# Fitting a minibinder to a DC-UbP/UBTD2 domain

How can a small protein cover a greasy patch that has charges all around it? The target, a DC-UbP/UBTD2 N-terminal domain-containing protein from Rhynchospora, poses this problem with a mostly helical site where alanine, leucine and isoleucine lie among serines and charged residues. Burying hydrocarbon is generally favorable, while burying a polar group costs it the company of water.

Target sequence: MGCAGSTPSGAEETPKKLRKPKPWKHTEAITVEQLRQMRDEFWDTSPHYGGRKEIWDALKAATEADLSLAQAIIDSAGIIVSNPDLSLCYDALGNKYELPKFVLSEPTNLIRDS

Starting minibinder, 70 residues: SMEEALAEILKLVANNERLRRRFLKAAIEYTAVMREIRRNGATPETEREAEELKKEMLKIYREALAALAQ

Predicted starting complex, target first:
Amino acid sequence: MGCAGSTPSGAEETPKKLRKPKPWKHTEAITVEQLRQMRDEFWDTSPHYGGRKEIWDALKAATEADLSLAQAIIDSAGIIVSNPDLSLCYDALGNKYELPKFVLSEPTNLIRDS
Amino acid sequence: SMEEALAEILKLVANNERLRRRFLKAAIEYTAVMREIRRNGATPETEREAEELKKEMLKIYREALAALAQ
């Protein structure tokens, strides 16, 4: 009786395959510390403008994980991926989550030291 | 391999909301520990924390397998 109107989620469970973001270049070279500050500000402020905290936490974790763990996080959170690099995602309630390039990957002109 | 283990875990927890939430929590915590390691370097404590979280994810895998056997 537990399967009335519901499949065992096989058709809905096919994972969307994530891919690495394409290389990108920032308009100006920035340092690792500047990038970290930009990322911290984004993750600290974006939840105030919409979406669910649980989804924002999962997205932050996914962007920092390798691809296989990122896939597991995205699938476990029920995040609907529109762009495989995670730049555009939705949750089951229809909230939209847009992630800028600088949280998805490092720019090619990153300054590592000084 | 870690990739094979993660794929198996995903299949097993797909139909168990409680196990899926526990896995997600452990995975998020694991990424936070790895962030700390990336920013500040590994210490014996952060290495232990990372290992404990890997063990928790494996424990969830075993629990999902046991639930399937019922």

Every structure and binding effect described here is computed, and none has been measured. The binder meets the target with its first two helices. Each candidate is made from the running best and compared with it, and substitutions always refer to the binder.

## The two helices and their surroundings

What happens with M34Q, which makes a helix 2 methionine with no steady target contact more polar? Predicted binding stays about level, and the running best stands. Glutamine finds no lasting partner either.

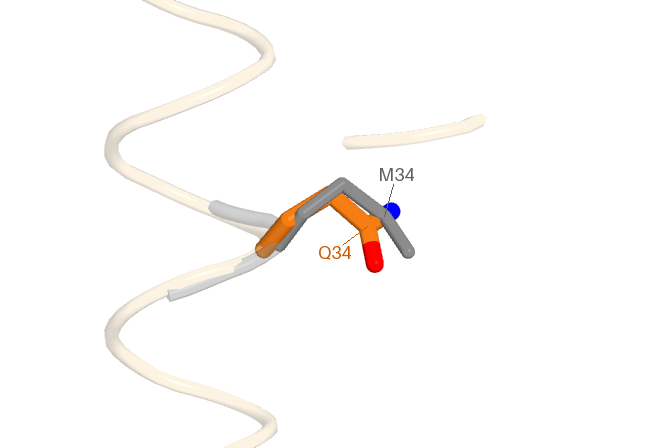
M34Q is shown with the old side chain gray and the new one orange; target residues, blue in these close-ups, are too distant to appear here. Only one of the repeated predictions is pictured each time, with dashes for its possible hydrogen bonds; a bond that most other predictions lack is treated as absent in the text.

How does E3F/R20I/L24M fare? Binder E3 rests on target S68, R20 on target S76, and L24 on target I73, S76 and A77. The candidate badly underperforms in silico and is dropped. No reliable pose emerges, so there are no new contacts to interpret, and no single substitution can be blamed.

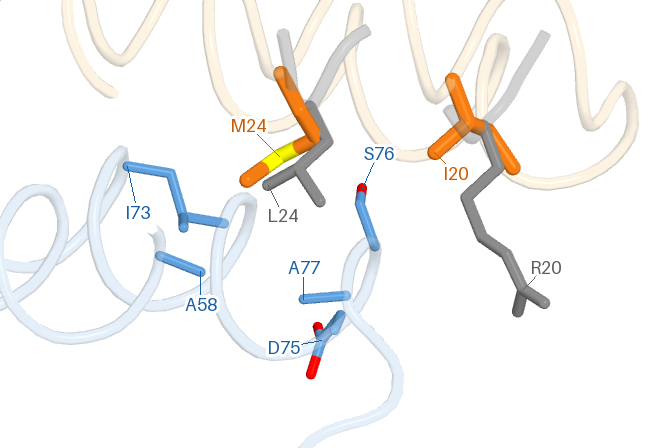
L24M and R20I are shown with target A58, I73, D75, S76 and A77.

Does A32G matter, given that this helix 2 alanine has no steady contact with the target? It is expected neither to help nor to hurt, and is not kept. Glycine makes no contact either, and its usual cost to a helix is not evident.

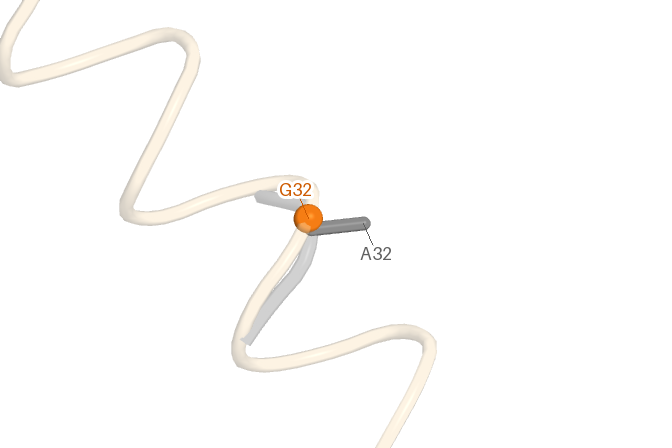
A32G is shown with no target residue close enough to draw.

What about L10I, which moves the branch point of a helix 1 leucine lying against target A72 and D75? It is predicted to boost binding and becomes the running best. Isoleucine keeps those neighbors and adds target Q71, while binder F23 now reaches target S76. The new shape probably seats this version of the binder more snugly.

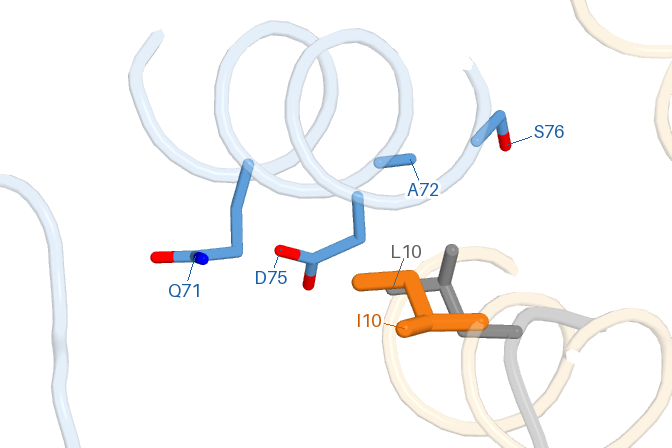
L10I is shown with target Q71, A72, D75 and S76.

Would N40D register, putting a negative charge on a helix 2 position with no steady target contact? Predicted binding is essentially unchanged, so asparagine stays. The aspartate also remains out of contact.

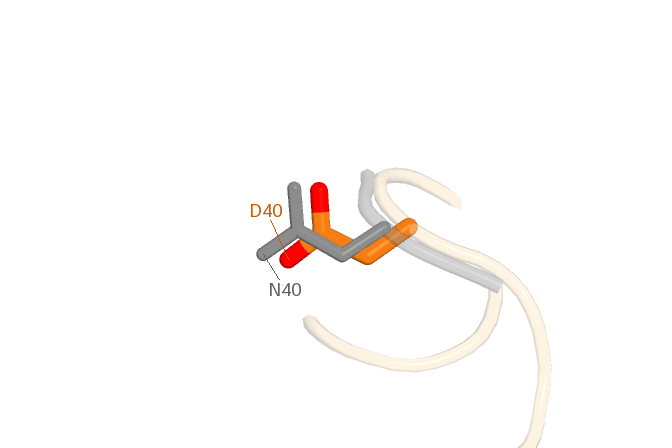
N40D appears without target residues, as none lies near enough.

## Helix 2 beside target A61 and E64

What follows from T31V/R35A/K55E? Binder T31 touches target A61. Binder R35 lies against target E64 and forms a salt bridge with it, but is also near the like charge of target K60. Binder K55, in helix 3, has no steady contact.

This candidate outperforms the running best in silico and replaces it. V31 nestles among target A61, E64, A65 and L69, A35 only grazes E64, and E55 stays out of contact. Binder R38 gains a hydrogen bond to the target E64 backbone, while binder I10 leaves target D75 and binder R39 loses its salt bridge to target D40. Trading threonine's hydroxyl for a methyl plausibly suits this greasy spot, and removing the arginine may relieve repulsion, but the credit cannot be divided.

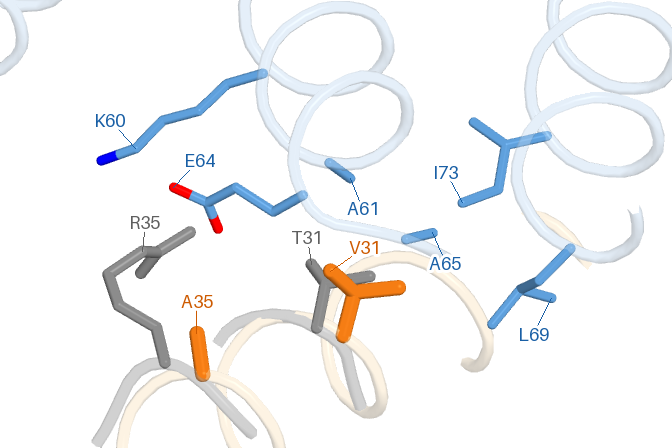
T31V and R35A are shown with target K60, A61, E64, A65, L69 and I73.

Can K25R make a difference by exchanging positive side chains at a helix 2 position with no steady target contact? The candidate ties in silico and is set aside. Arginine engages the target no more than lysine does.

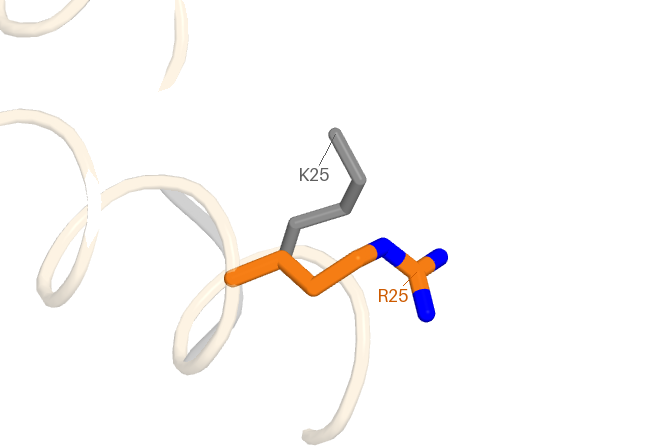
K25R is shown with no target residue in drawing range.

And E3T, which shortens and neutralizes the glutamate resting on target S68? No real change in binding is predicted, and E3 remains. Threonine touches the same serine, suggesting that this contact needs no charge.

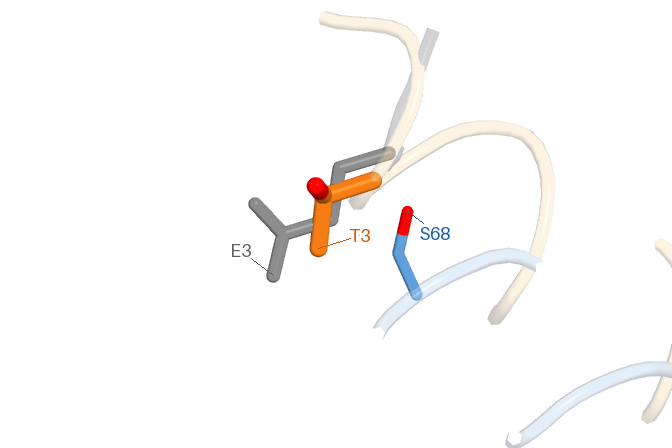
E3T is shown beside target S68.

How does I28K do, where the helix 2 isoleucine spans target D57, A58 and A61? It is predicted to diminish binding sharply and is discarded. Lysine still touches both alanines but loses D57, forming no salt bridge despite the acid nearby. A likely explanation is that the alanines favor a compact hydrocarbon cover, and a charged group sheds water there without compensation.

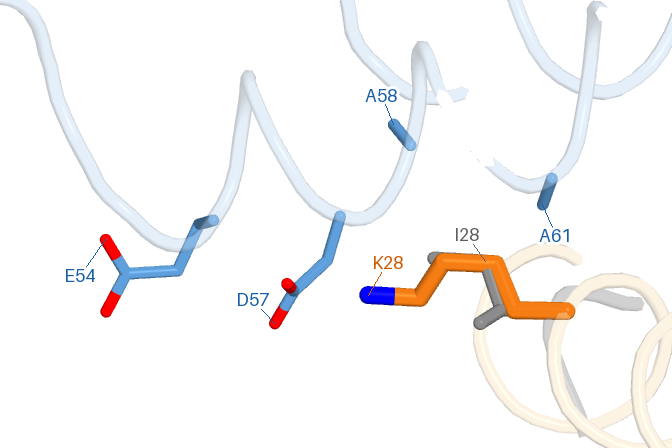
I28K is shown with target E54, D57, A58 and A61.

## Around target L69 and along the rim

What does E3F/R20T/A27I bring? Binder E3 contacts target S68, R20 leans on target S76 and hydrogen-bonds to its backbone, and A27 meets target I73. The combination is expected to hurt, so the running best holds.

In a shifted pose, F3 lies on target A65, D66 and L69, I27 reaches L69 as well as I73, and T20 merely brushes S76. Binder A7 gains target S68 and L69, and binder A35 settles on target E64. However, binder L6 loses target S68 and A72, and binder F23 loses A72 too. The added bulk may displace existing packing, or the missing hydrogen bond may matter; these results cannot separate the two.

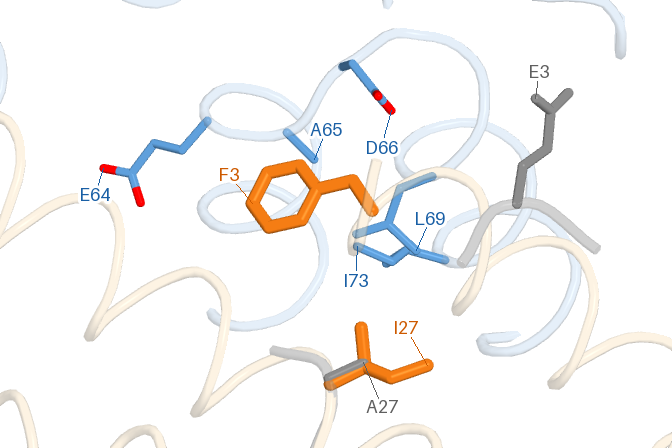
E3F and A27I are shown with target E64, A65, D66, L69 and I73, the old binder overlaid on the new pose.

What comes of R38N, which shortens the arginine that hydrogen-bonds to the target E64 backbone? Its predicted effect is negligible, and it is not adopted. Asparagine makes no steady contact, so that bond appears dispensable, perhaps because water can replace it.

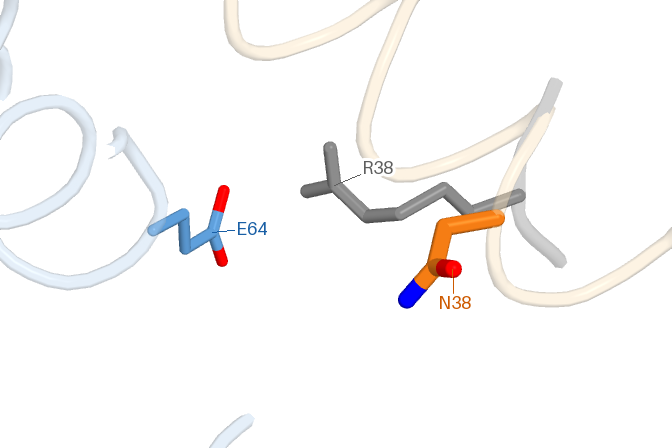
R38N is shown beside target E64.

Does R39L change things, given that binder R39 lies against the similarly charged target R36? It performs about equally in silico, leaving R39 in place. Leucine keeps the contact without the charge, which suggests that any repulsion is minor or offset.

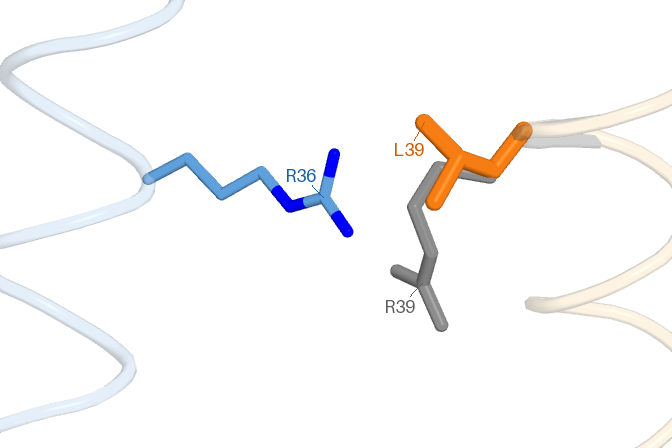
R39L is shown beside target R36.

What if Y30L replaces the aromatic ring that leans on target L69? Predicted binding holds steady, and tyrosine is retained. Leucine scarcely reaches L69, so the ring's contact seems to contribute little.

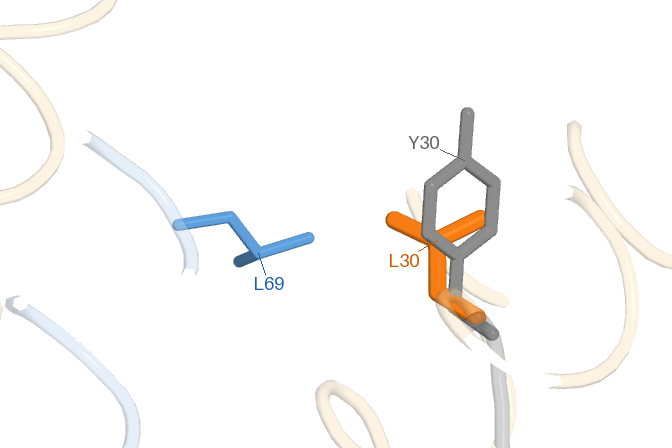
Y30L is shown beside target L69.

Where does E3F/V31N/R39Q lead? Binder E3 touches target S68, V31 sits among target A61, E64, A65 and L69, and R39 lies against target R36. The candidate is expected to hurt a great deal and goes no further.

F3 stays on S68, Q39 has no steady partner, and binder I10 regains target D75. N31 touches A61 and A65 and hydrogen-bonds to E64 and the A61 backbone, but loses L69. Those bonds may not repay the cost of burying an amide, although the other substitutions could also be responsible.

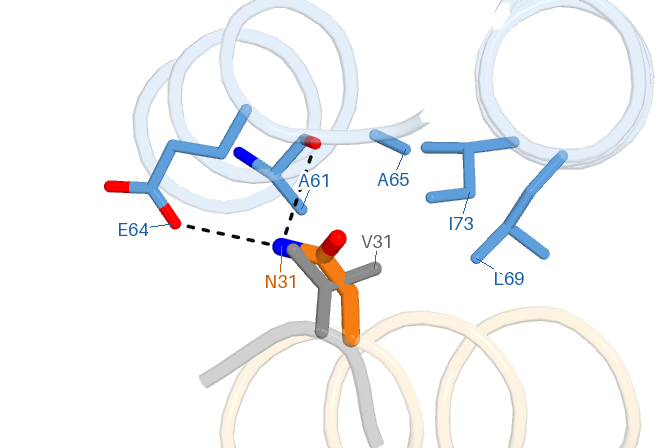
V31N is shown with target A61, E64, A65, L69 and I73.

Would R21F have an effect, placing a ring where a helix 2 arginine has no steady target contact? The prediction is flat, and the substitution is left behind. Phenylalanine finds no lasting surface to cover.

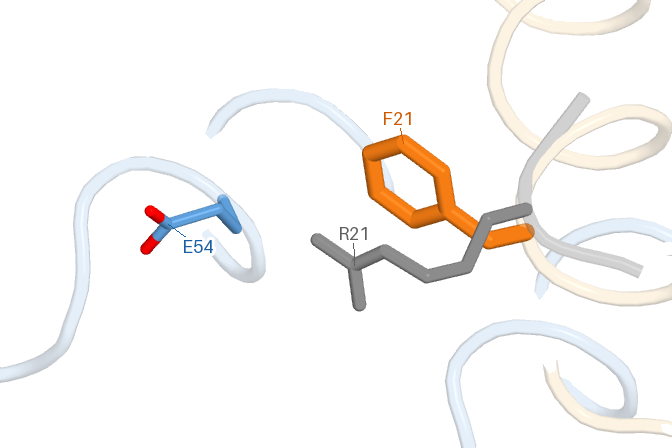
R21F is shown with target E54.

## The seating of helix 1 and the approach to target E64

What happens with I10L, which restores the original leucine where isoleucine now touches only target A72? It is expected to help, and becomes the running best. The pose shifts, and L10 contacts both A72 and target I73. Binder E3 moves from target S68 to A65 and hydrogen-bonds to the target D66 backbone, despite nearing that residue's negative charge. Binder L6 lets go of target S68 and A72.

Since the opposite substitution wins earlier, neither side chain is inherently superior. T31V/R35A/K55E has arrived in between, so the preferred shape probably depends on how the rest of the binder sits.

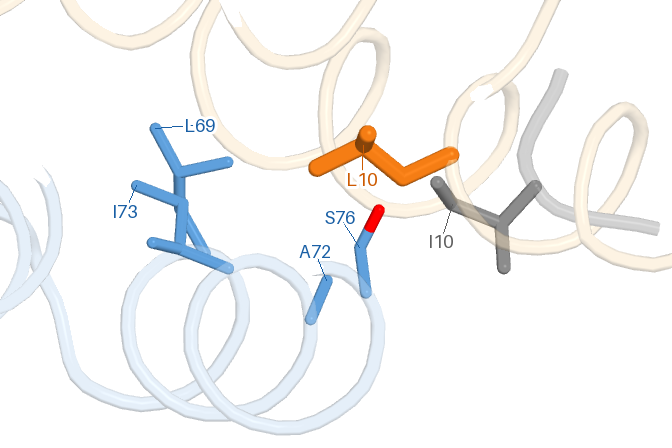
I10L is shown with target L69, A72, I73 and S76, the old binder overlaid on the new pose.

How about A35N, which puts an amide in place of the alanine now resting on target E64? It underperforms in silico by a wide margin and is not kept. Asparagine touches E64 and hydrogen-bonds to it, but the pose moves. Binder E3 leaves target A65 and D66 for S68, and binder L6 returns to target S68 and A72. The larger polar group seems to gain a local bond at the expense of the overall fit.

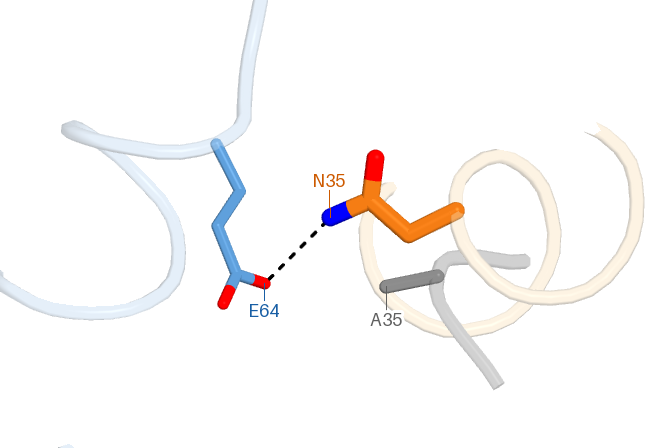
A35N is shown beside target E64.

What does L6V do, shortening the helix 1 leucine that lies on target L69? It is predicted to diminish binding, so leucine stays. Valine still touches L69, but binder E3 loses target A65, and binder R39 leaves target R36 for a salt bridge with target E64. Shorter reach and valine's poorer fit in helices may both weaken the packing.

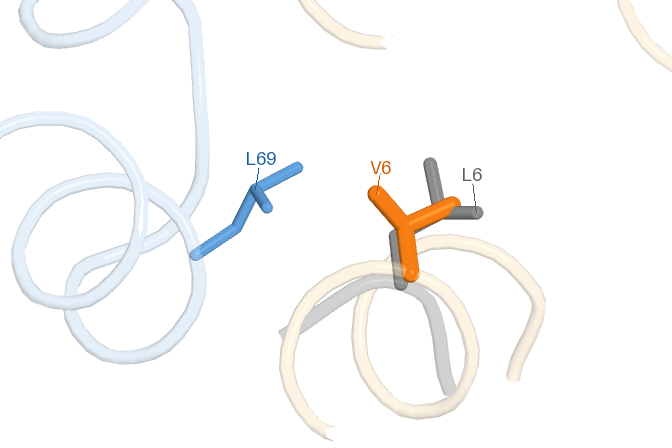
L6V is shown beside target L69.

How does E4K/A32G/A35S compare? Binder E4 grazes target S68, A32 grazes target E64, and A35 rests on E64. The candidate underperforms in silico, and the running best stands.

K4 and G32 have no steady contacts, while S35 hydrogen-bonds to E64. The pose shifts: binder E3 loses target A65 and D66, binder L6 gains target S68 and A72, and binder L10 gains target D75. The resemblance to A35N casts suspicion on serine, especially as A32G alone is neutral in an earlier design, but serine is never tested by itself.

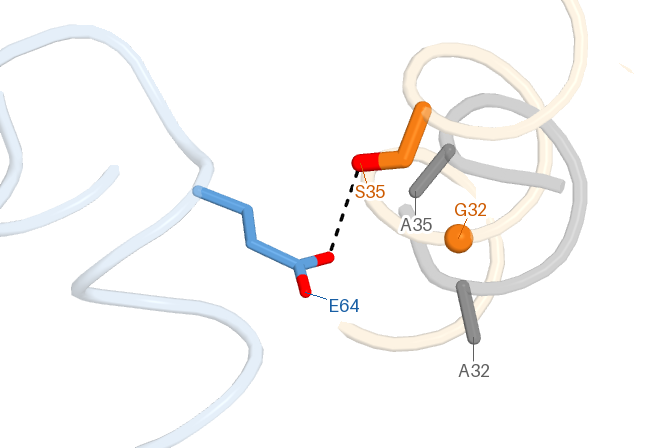
A35S and A32G are shown with target E64.

## What this target wants

The overall best carries T31V/R35A/K55E, with leucine back at position 10. It far outperforms the starting design in silico, and its interface is predicted with confidence.

Final sequence: SMEEALAEILKLVANNERLRRRFLKAAIEYVAVMAEIRRNGATPETEREAEELKEEMLKIYREALAALAQ

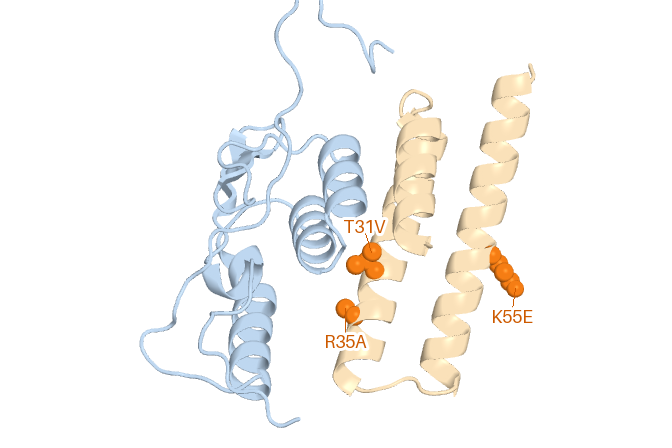
The whole final complex shows the target in pale blue, the binder in pale orange, and side chains that differ from the start as orange spheres.

The predictions favor a continuous hydrocarbon face. On helix 1, binder L6 and A7 cover target L69, with leucine preferred to valine at position 6. Binder L10 meets target A72 and I73, and its best shape depends on the surrounding design. On helix 2, binder L24 covers target I73, S76 and A77, I28 covers target D57, A58 and A61, and V31 sits on target A61 and E64. The evidence for a nonpolar side chain is direct at position 28, whereas positions 24 and 31 change only in combinations. Beside target E64, they favor a small alanine at binder position 35.

At the rim, binder E3 and R20 hydrogen-bond to the backbones of target D66 and S76, though neither bond is tested in isolation. Binder positions 30, 38 and 39 tolerate the single substitutions tried, and those away from the target change little.

The predictions argue against lysine at binder position 28, a shorter side chain at 6, and asparagine at 35, and less directly against serine at 35 and asparagine at 31. Every candidate that adds a hydrogen bond to target E64 from position 31 or 35 underperforms in silico, so close nonpolar packing is the better-supported choice there.